Side-chain substitutions in a nanobody against a Planctomycetales coiled coil protein

A single proline, set within a helix, marks the site considered here on a coiled coil domain-containing protein from Planctomycetales. Around it lie leucines, valines and alanines, along with several polar residues. Structures and binding outcomes throughout are computational predictions, and none has been measured.

Target sequence: MSDEKSQLDELIASLKQQRDQLAVQIELGKAEAKEEWNKVTAKLDQLSKDYEPLKEAVETSATGVFEALKLVANEVQDGFQRVRKSL

Starting nanobody: QVQLVESGGGLVQAGGSLRLSCAASGFKHKPIVMNWFRRAPGKEREFVAAILVGFGITFYTDSVQGRFTISRDHAKNTVSLQMNSLRPEDTAVYYCAAFAEEDGTSYSYWGQGTRVTVSA

Here is the predicted structure of the unmutated complex.
């Protein structure tokens, strides 16, 4: 449990850094890149909103939730790669 | 005030099917997770199924994987549990639960439970 939280913490932090790095470039991007950017950043925002209260929760139902959130984080990572290629 | 109300429990023969529903009301924001738990006589309450509301991702305890399906109706803010291929060991009181942030604080909410009895 704590190992999964640590991995997810690091992954989410990396995704936020990638978002900040790309944000400057996206203003010059084409409509396709901006559309993908909007989808990916919305997913990251939702991931952050869901993760923060769950990582503090003591409920025993958390085992599968962190794996599910990790899958979402990987989708965001792939999405930022697509945005980079579209710039 | 947040309320969760379960329905759909009953008596069913082994191998049969049953659909549970949970009506959620009073939430100002969408719950983060909606769950089903169950408590068999003489046992502790155990996790059955969950849906991560913002993403629609579902997950299940091993003993019900492939037999139970959790789903959510966004329009009516209800969560359902379709239970197929029921076994006597699925006999329990089933509880709807939700984890949500309200007024800046996170809470777990629980329904009253609905009884499911699976006869041999």
């Amino acid at each position: 449990m704590s190992d999964e939280k640590s991995q997810l913490d690091e992954l989410i932090a990396s995704l936020k850094q990638q978002r900040d790095q790309l944000a400057v470039q996206i203003e010059l991007g084409k409509a396709e890149a901006k559309e993908e950017w909007n989808k990916v950043t919305a997913k990251l925002d939702q991931l952050s909103k869901d993760y923060e209260p769950l990582k503090e929760a003591v409920e025993t139902s958390a085992t599968g939730v962190f794996e599910a959130l990790k899958l979402v984080a990987n989708e965001v990572q792939d999405g930022f790669q697509r945005v980079r290629k579209s710039l | 005030q947040v309320q969760l109300v379960e329905s759909g429990g009953g008596l069913v023969q082994a191998g049969g099917s049953l659909r549970l529903s949970c009506a959620a009301s009073g939430f100002k924001h969408k719950p983060i997770v909606m769950n089903w738990f169950r408590r068999a006589p003489g046992k502790e309450r155990e996790f059955v199924a969950a849906i991560l509301v913002g993403f629609g991702i579902t997950f299940y305890t091993d003993s019900v994987q492939g037999r139970f399906t959790i789903s959510r109706d966004h329009a009516k803010n209800t969560v359902s549990l379709q239970m197929n291929s029921l076994r006597p060991e699925d006999t329990a009181v089933y509880y709807c639960a939700a984890f949500a942030e309200e007024d800046g604080t996170s809470y777990s909410y629980w329904g009253q439970g609905t009884r499911v009895t699976v006869s041999a």

Numbering is sequential along each chain and follows no antibody scheme. In the starting model, I32 and V33 of CDR1 and F99 of CDR3 gather around target L54, with I32 and F99 also meeting the proline, P53. In CDR2, L52 contacts target L69, F55 lies against target K43, Q46, L47 and V72, and F59 covers target G64 and V65. Each step modifies the parent sequence, meaning the best design so far, and is compared with it.

Step 1. V53I/T105R/S106A/S108T leaves computed binding about the same. In CDR3, A106 settles against target P53, and position 108 trades a hydrogen bond to target E59 for one to S61. Binder positions 53 and 105 have no stable contact before or after. Meanwhile V33 loses target L54 and F99 loses target P53, so gains and losses may cancel. The parent sequence is retained.

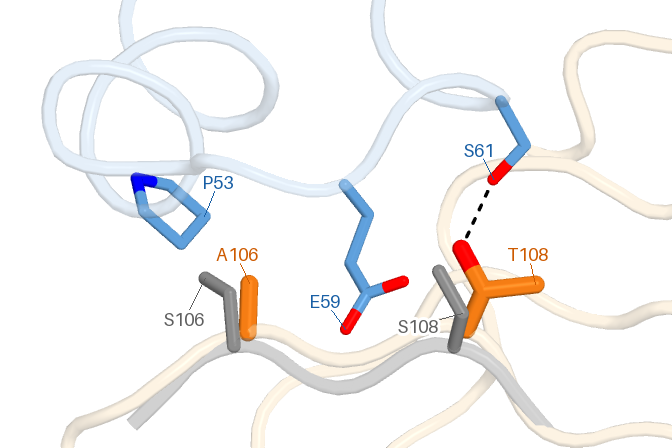
S108T and S106A near target P53, E59 and S61, with the old binder laid onto the new pose, old side chains in gray, new ones in orange and target residues in blue. Here and below, any dashes link polar atoms that lie close in one sampled model; the description keeps to bonds found in a majority of the models.

Step 2. N35G/L52I/F55I/I57P is far less likely to bind, by the model, and is discarded. The variant cannot be placed reliably on the target. It alters the CDR2 side chains that meet target L47, L69 and V72, while the new glycine and proline could change the backbone's shape. No single substitution can be blamed.

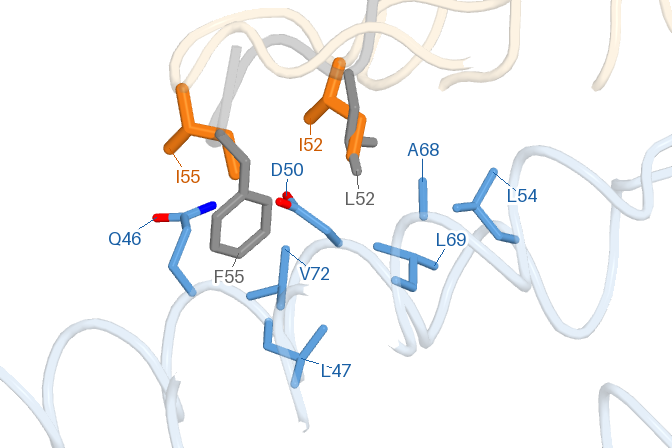
F55I and L52I, shown with target Q46, L47, L69 and V72.

Step 3. With G54A, computed binding goes up sharply. The CDR2 glycine only grazes target Q46 and D50, whereas alanine rests against Q46. The added methyl group plausibly fills a small gap, and it may also restrain a flexible loop. This variant becomes the parent sequence.

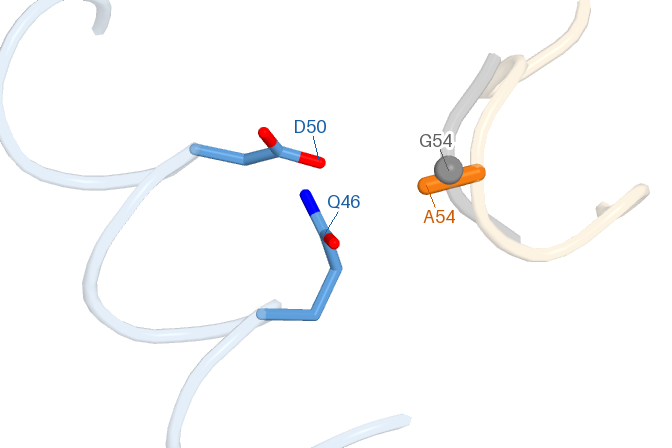
G54A beside target Q46 and D50.

Step 4. K30R/E101D/S106A/S108T is predicted to bind more tightly, and all four substitutions are carried forward. In CDR1, K30 has no lasting contact, but R30 forms a hydrogen bond to target Q46. In CDR3, position 101 stays off the target, and positions 106 and 108 still only brush target P53 and E59. Arginine's long reach is the likeliest explanation, although it is not tested alone.

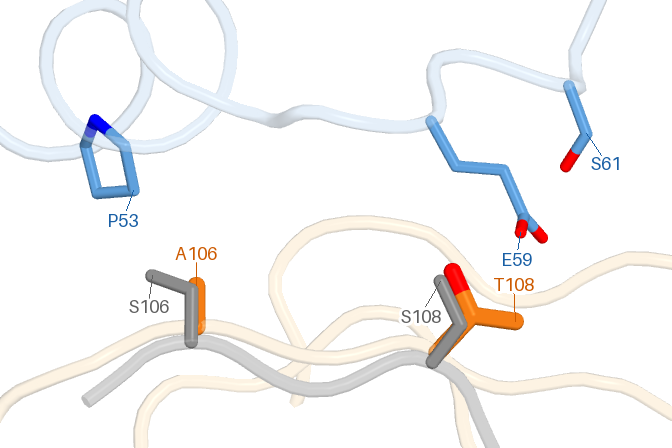
S108T and S106A with target P53, E59 and S61.

Step 5. A54G sends computed binding steeply down and is not kept. The restored glycine makes only glancing contact with target Q46 and D50. In addition, V33 loses target L54 and L52 loses target A68, which suggests that the alanine methyl helps to seat residues beyond its own position.

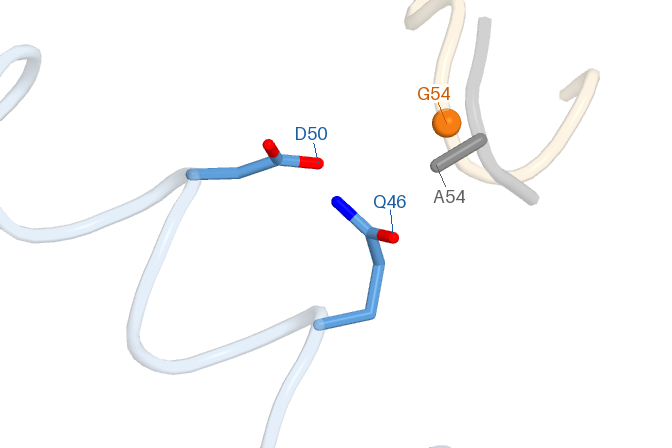
A54G beside target Q46 and D50.

Step 6. F55H is computed to be strongly unfavorable and is rejected. Histidine keeps target Q46 and V72 and adds a hydrogen bond to D50, but gives up L47. Binder I32 and V33 both lose target L54, with V33 meeting V65 instead. A smaller, polar ring seems a poor match for the leucine and valine surface under this part of CDR2.

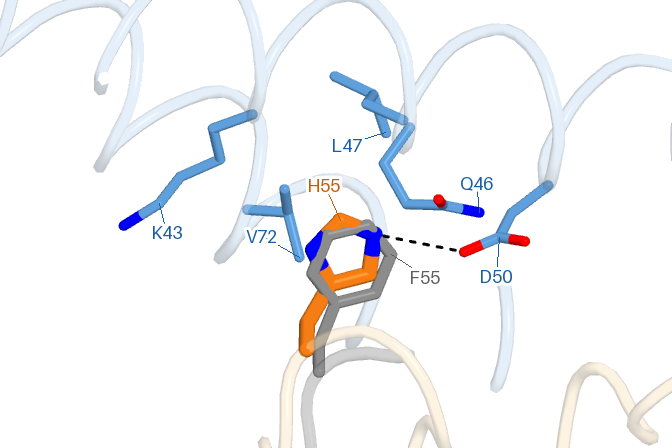
F55H among target K43, Q46, L47, D50 and V72.

Step 7. V33A makes no appreciable difference to computed binding, so the parent sequence stands. The pose shifts, and the shorter CDR1 side chain meets target V65 in place of L54. Binder F47, I57 and F59 gain target G64, V72 and E67, respectively, while I32, F59 and F99 lose target L54, V65 and P53. The new contacts apparently compensate for the old.

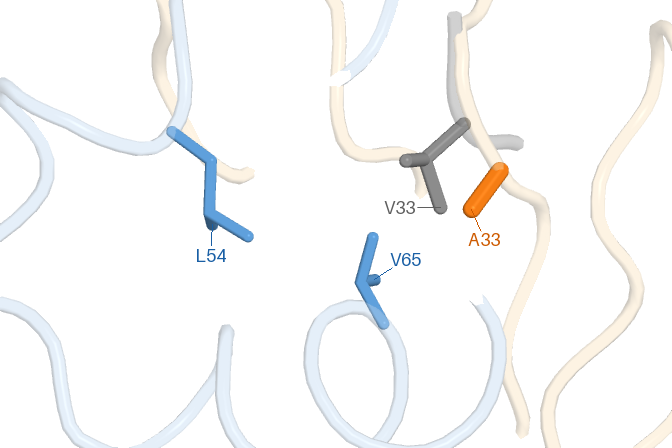
V33A with target L54 and V65.

Step 8. With F99Y, the modelled interface deteriorates greatly. The CDR3 phenylalanine spans target P53, L54 and A57, but tyrosine holds only L54. Binder I32 and V33 lose that leucine, and V33 picks up target V65. The added hydroxyl is probably hard to accommodate against this nonpolar patch, and phenylalanine is retained.

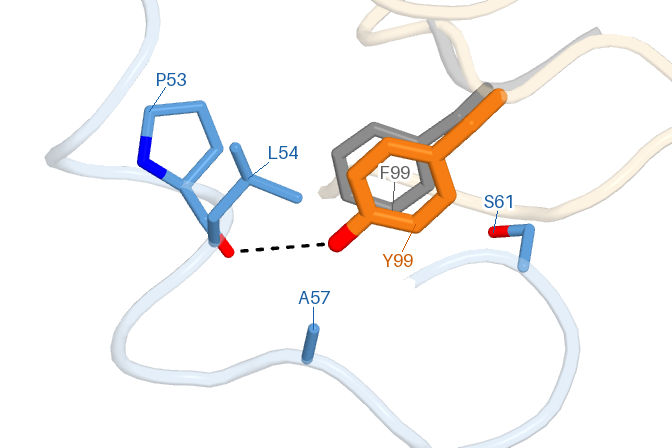
F99Y near target P53, L54, A57 and S61.

Step 9. R30H/I32R/F55Q/I57V is predicted to bind much more weakly and is set aside. The nanobody adopts a different pose. Its R32 forms a salt bridge with target D20, close to the like-charged R19, while Q55 skims target Q17 and H30 and V57 have no stable partner. Replacing nonpolar I32 and F55 with polar residues may remove what holds the original pose, but the four effects cannot be separated.

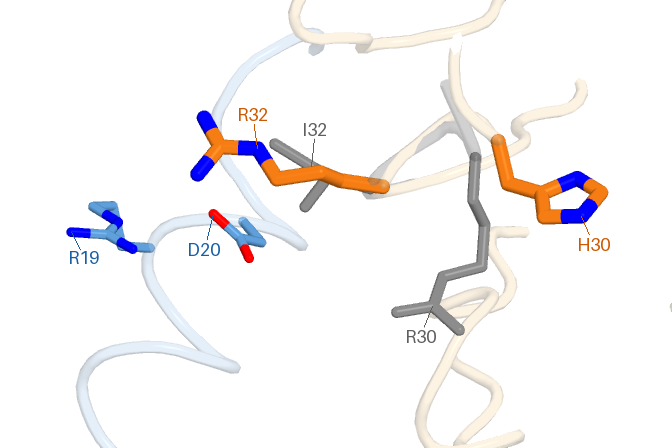
I32R and R30H with target R19 and D20, the old binder laid onto the new pose.

Step 10. L52W lowers computed binding by a wide margin. Leucine at this CDR2 position contacts target A68 and L69. Tryptophan also reaches target L47, D50, L54 and V72 and forms a hydrogen bond to D50. However, the pose shifts, and I32 and F99 lose target L54 as V33 and F59 find new contacts. The bulky ring appears to gain its surface by displacing its neighbors, and leucine stays.

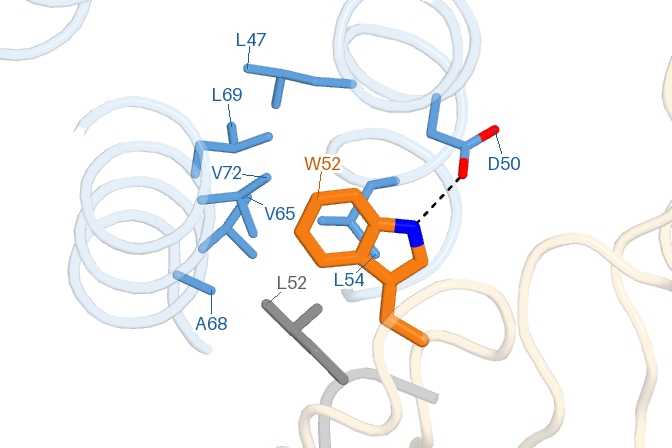
L52W among target L47, D50, L54, A68, L69 and V72.

Step 11. L52T makes the nanobody much less likely to bind, by the model, and is dropped. Threonine keeps target A68 but not L69. The pose moves, bringing new contacts with target G64, V65 and V72 but taking binder I32 and V33 off target L54. Together with step 10, this suggests a need for a nonpolar side chain of about leucine's size.

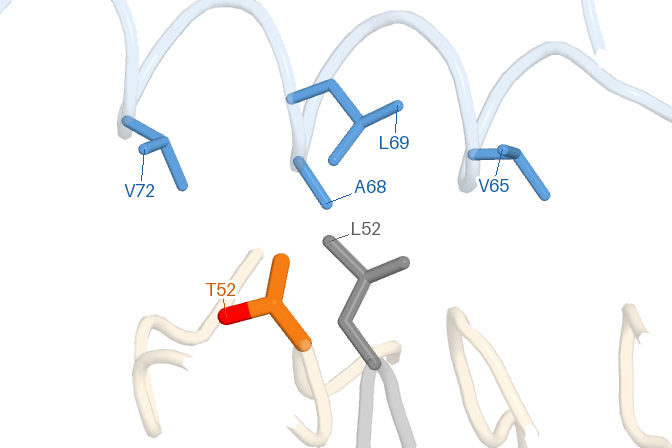
L52T with target V65, A68, L69 and V72.

Step 12. A54T is computed to be unfavorable, and alanine remains. Threonine preserves the contact with target Q46 and adds a hydrogen bond to D50, so the contacts do not explain the decline. A branched, polar side chain may cost more to accommodate here than its bond returns.

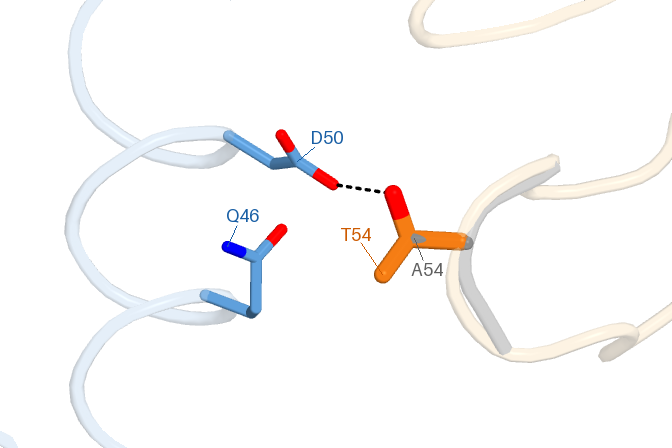
A54T beside target Q46 and D50.

Step 13. Under N35I/L52R/A54L/F55Y, computed binding falls sharply, and the parent sequence is unchanged. No dependable pose emerges. Arginine brings a charge to the position that faces target A68 and L69, leucine adds bulk near target Q46, and tyrosine adds a hydroxyl to the ring that meets target L47. Any of these could contribute, as could the CDR1 substitution near target A62.

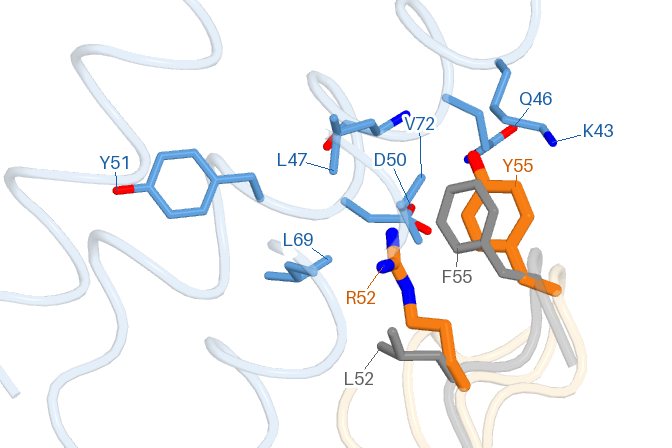
L52R and F55Y near target Q46, L47, D50, L69 and V72, with the variant laid onto the earlier design's pose.

Step 14. F55L is far less likely to bind, by the model, and is not adopted. This substitution alone leaves the nanobody without a reliable placement. Leucine is nonpolar too, so hydrophobicity seems insufficient: bridging target Q46, L47 and V72 probably takes the broad, flat phenyl ring.

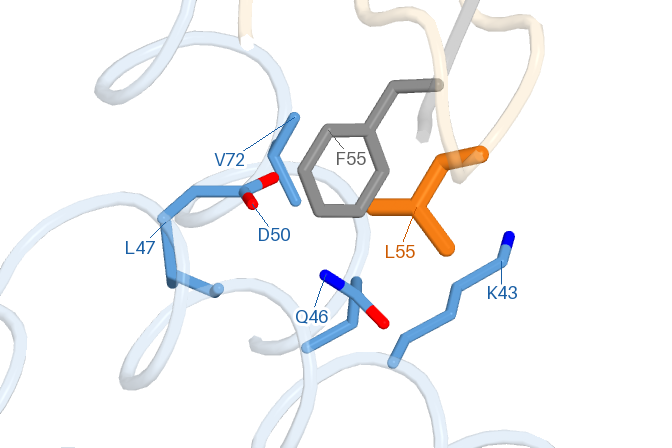
F55L with target K43, Q46, L47, D50 and V72.

Step 15. With I57V, the modelled interface improves, and the variant becomes the parent sequence. Both CDR2 side chains lie against target A68, so the contacts offer no clear reason, though valine may fit with less crowding. The same substitution is present in step 9, which shows how a combination can conceal a favorable change.

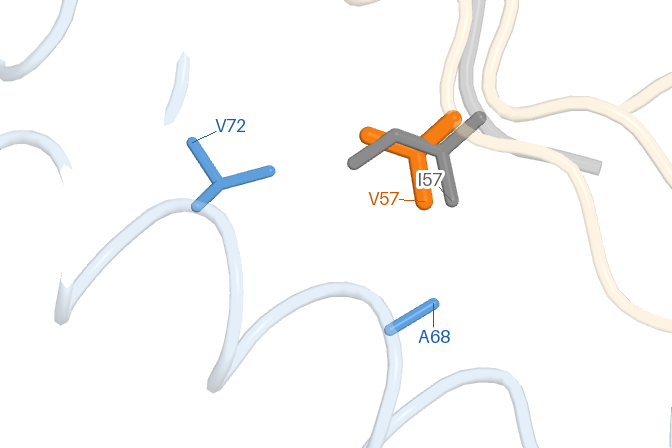
I57V near target A68 and V72.

Step 16. K28T/V33A/T105R/Y107D is computed to be roughly neutral and is not carried forward. Binder positions 28 and 105 remain without stable contacts, while D107 in CDR3 brings a negative charge near target E59. As in step 7, position 33 exchanges target L54 for V65. Binder V57 gains target L71 and V72, and F47 gains target G64, perhaps offsetting the repulsion and the lost contacts with target L54 and A62.

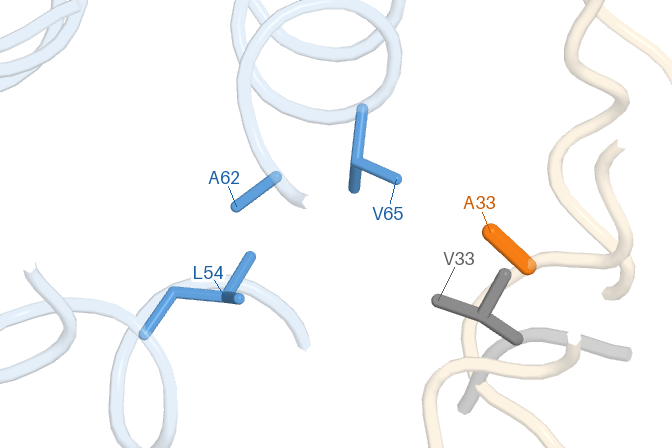
V33A with target L54, A62 and V65.

Step 17. F99V is predicted to bind more weakly and is rejected. Valine only brushes target L54 and S61, apparently too short to cover P53, L54 and A57 as phenylalanine does. Binder I32 and V33 lose target L54, and R30 loses the salt bridge it makes to target D50 in the current parent sequence. New contacts with target G64, V65 and L71 do not seem to compensate.

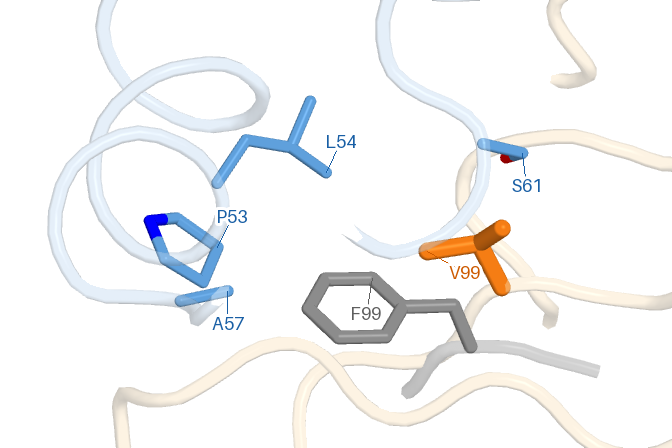
F99V near target P53, L54, A57 and S61.

Step 18. With H29F, computed binding goes down, and histidine is kept. Neither residue makes a persistent contact with the target, so the interface gives no explanation. An indirect effect on the shape of CDR1, which carries R30 and I32, is possible.

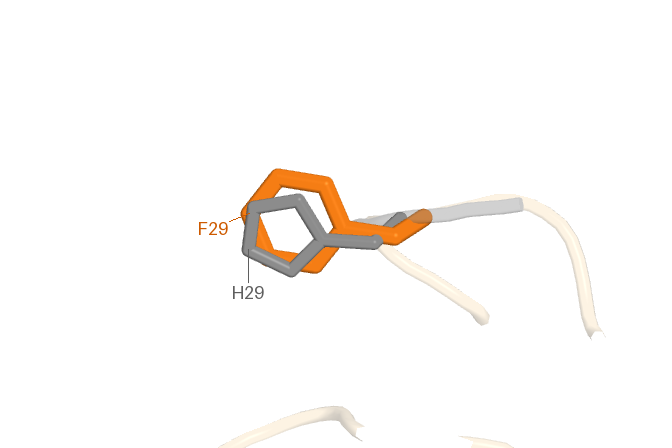
H29F, with no target residue close enough to be drawn.

The best design is that of step 15, which carries K30R/G54A/I57V/E101D/S106A/S108T. It is predicted to bind much more tightly than the starting nanobody, and its interface is modelled with confidence.

Final sequence: QVQLVESGGGLVQAGGSLRLSCAASGFKHRPIVMNWFRRAPGKEREFVAAILVAFGVTFYTDSVQGRFTISRDHAKNTVSLQMNSLRPEDTAVYYCAAFADEDGTAYTYWGQGTRVTVSA

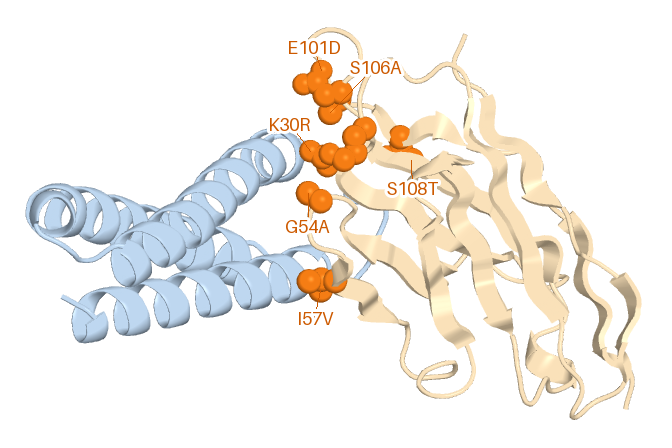
The whole final complex, with the target in pale blue, the binder in pale orange and the side chains that differ from the start as orange spheres.

For this target, the predictions favor a closely sized, mostly nonpolar surface built around two phenylalanines. Binder F55 covers target K43, Q46, L47 and V72, and binder F99 covers target P53, L54 and A57. Neither a more polar ring nor an aliphatic residue serves as well at either position. The rest of CDR2 fares best with leucine at 52 against target A68 and L69, alanine at 54 against target Q46, and valine at 57 against target A68. G54A is the largest gain traced to a single substitution.

In CDR1, the favored design places I32 over target D50, P53 and L54 and pairs R30 with target D50, although neither contribution is isolated. Binder position 33 accepts valine or alanine. Framework F37 and F47, together with F59 of CDR2, cover the target stretch from S61 to V65 and are not varied.

The predictions disfavor glycine at binder position 54, much larger or small polar residues at 52, and phenylalanine at 29. They also disfavor trading nonpolar fit for a hydrogen bond to target D50: binder H55, W52 and T54 each form one, and each lowers computed binding.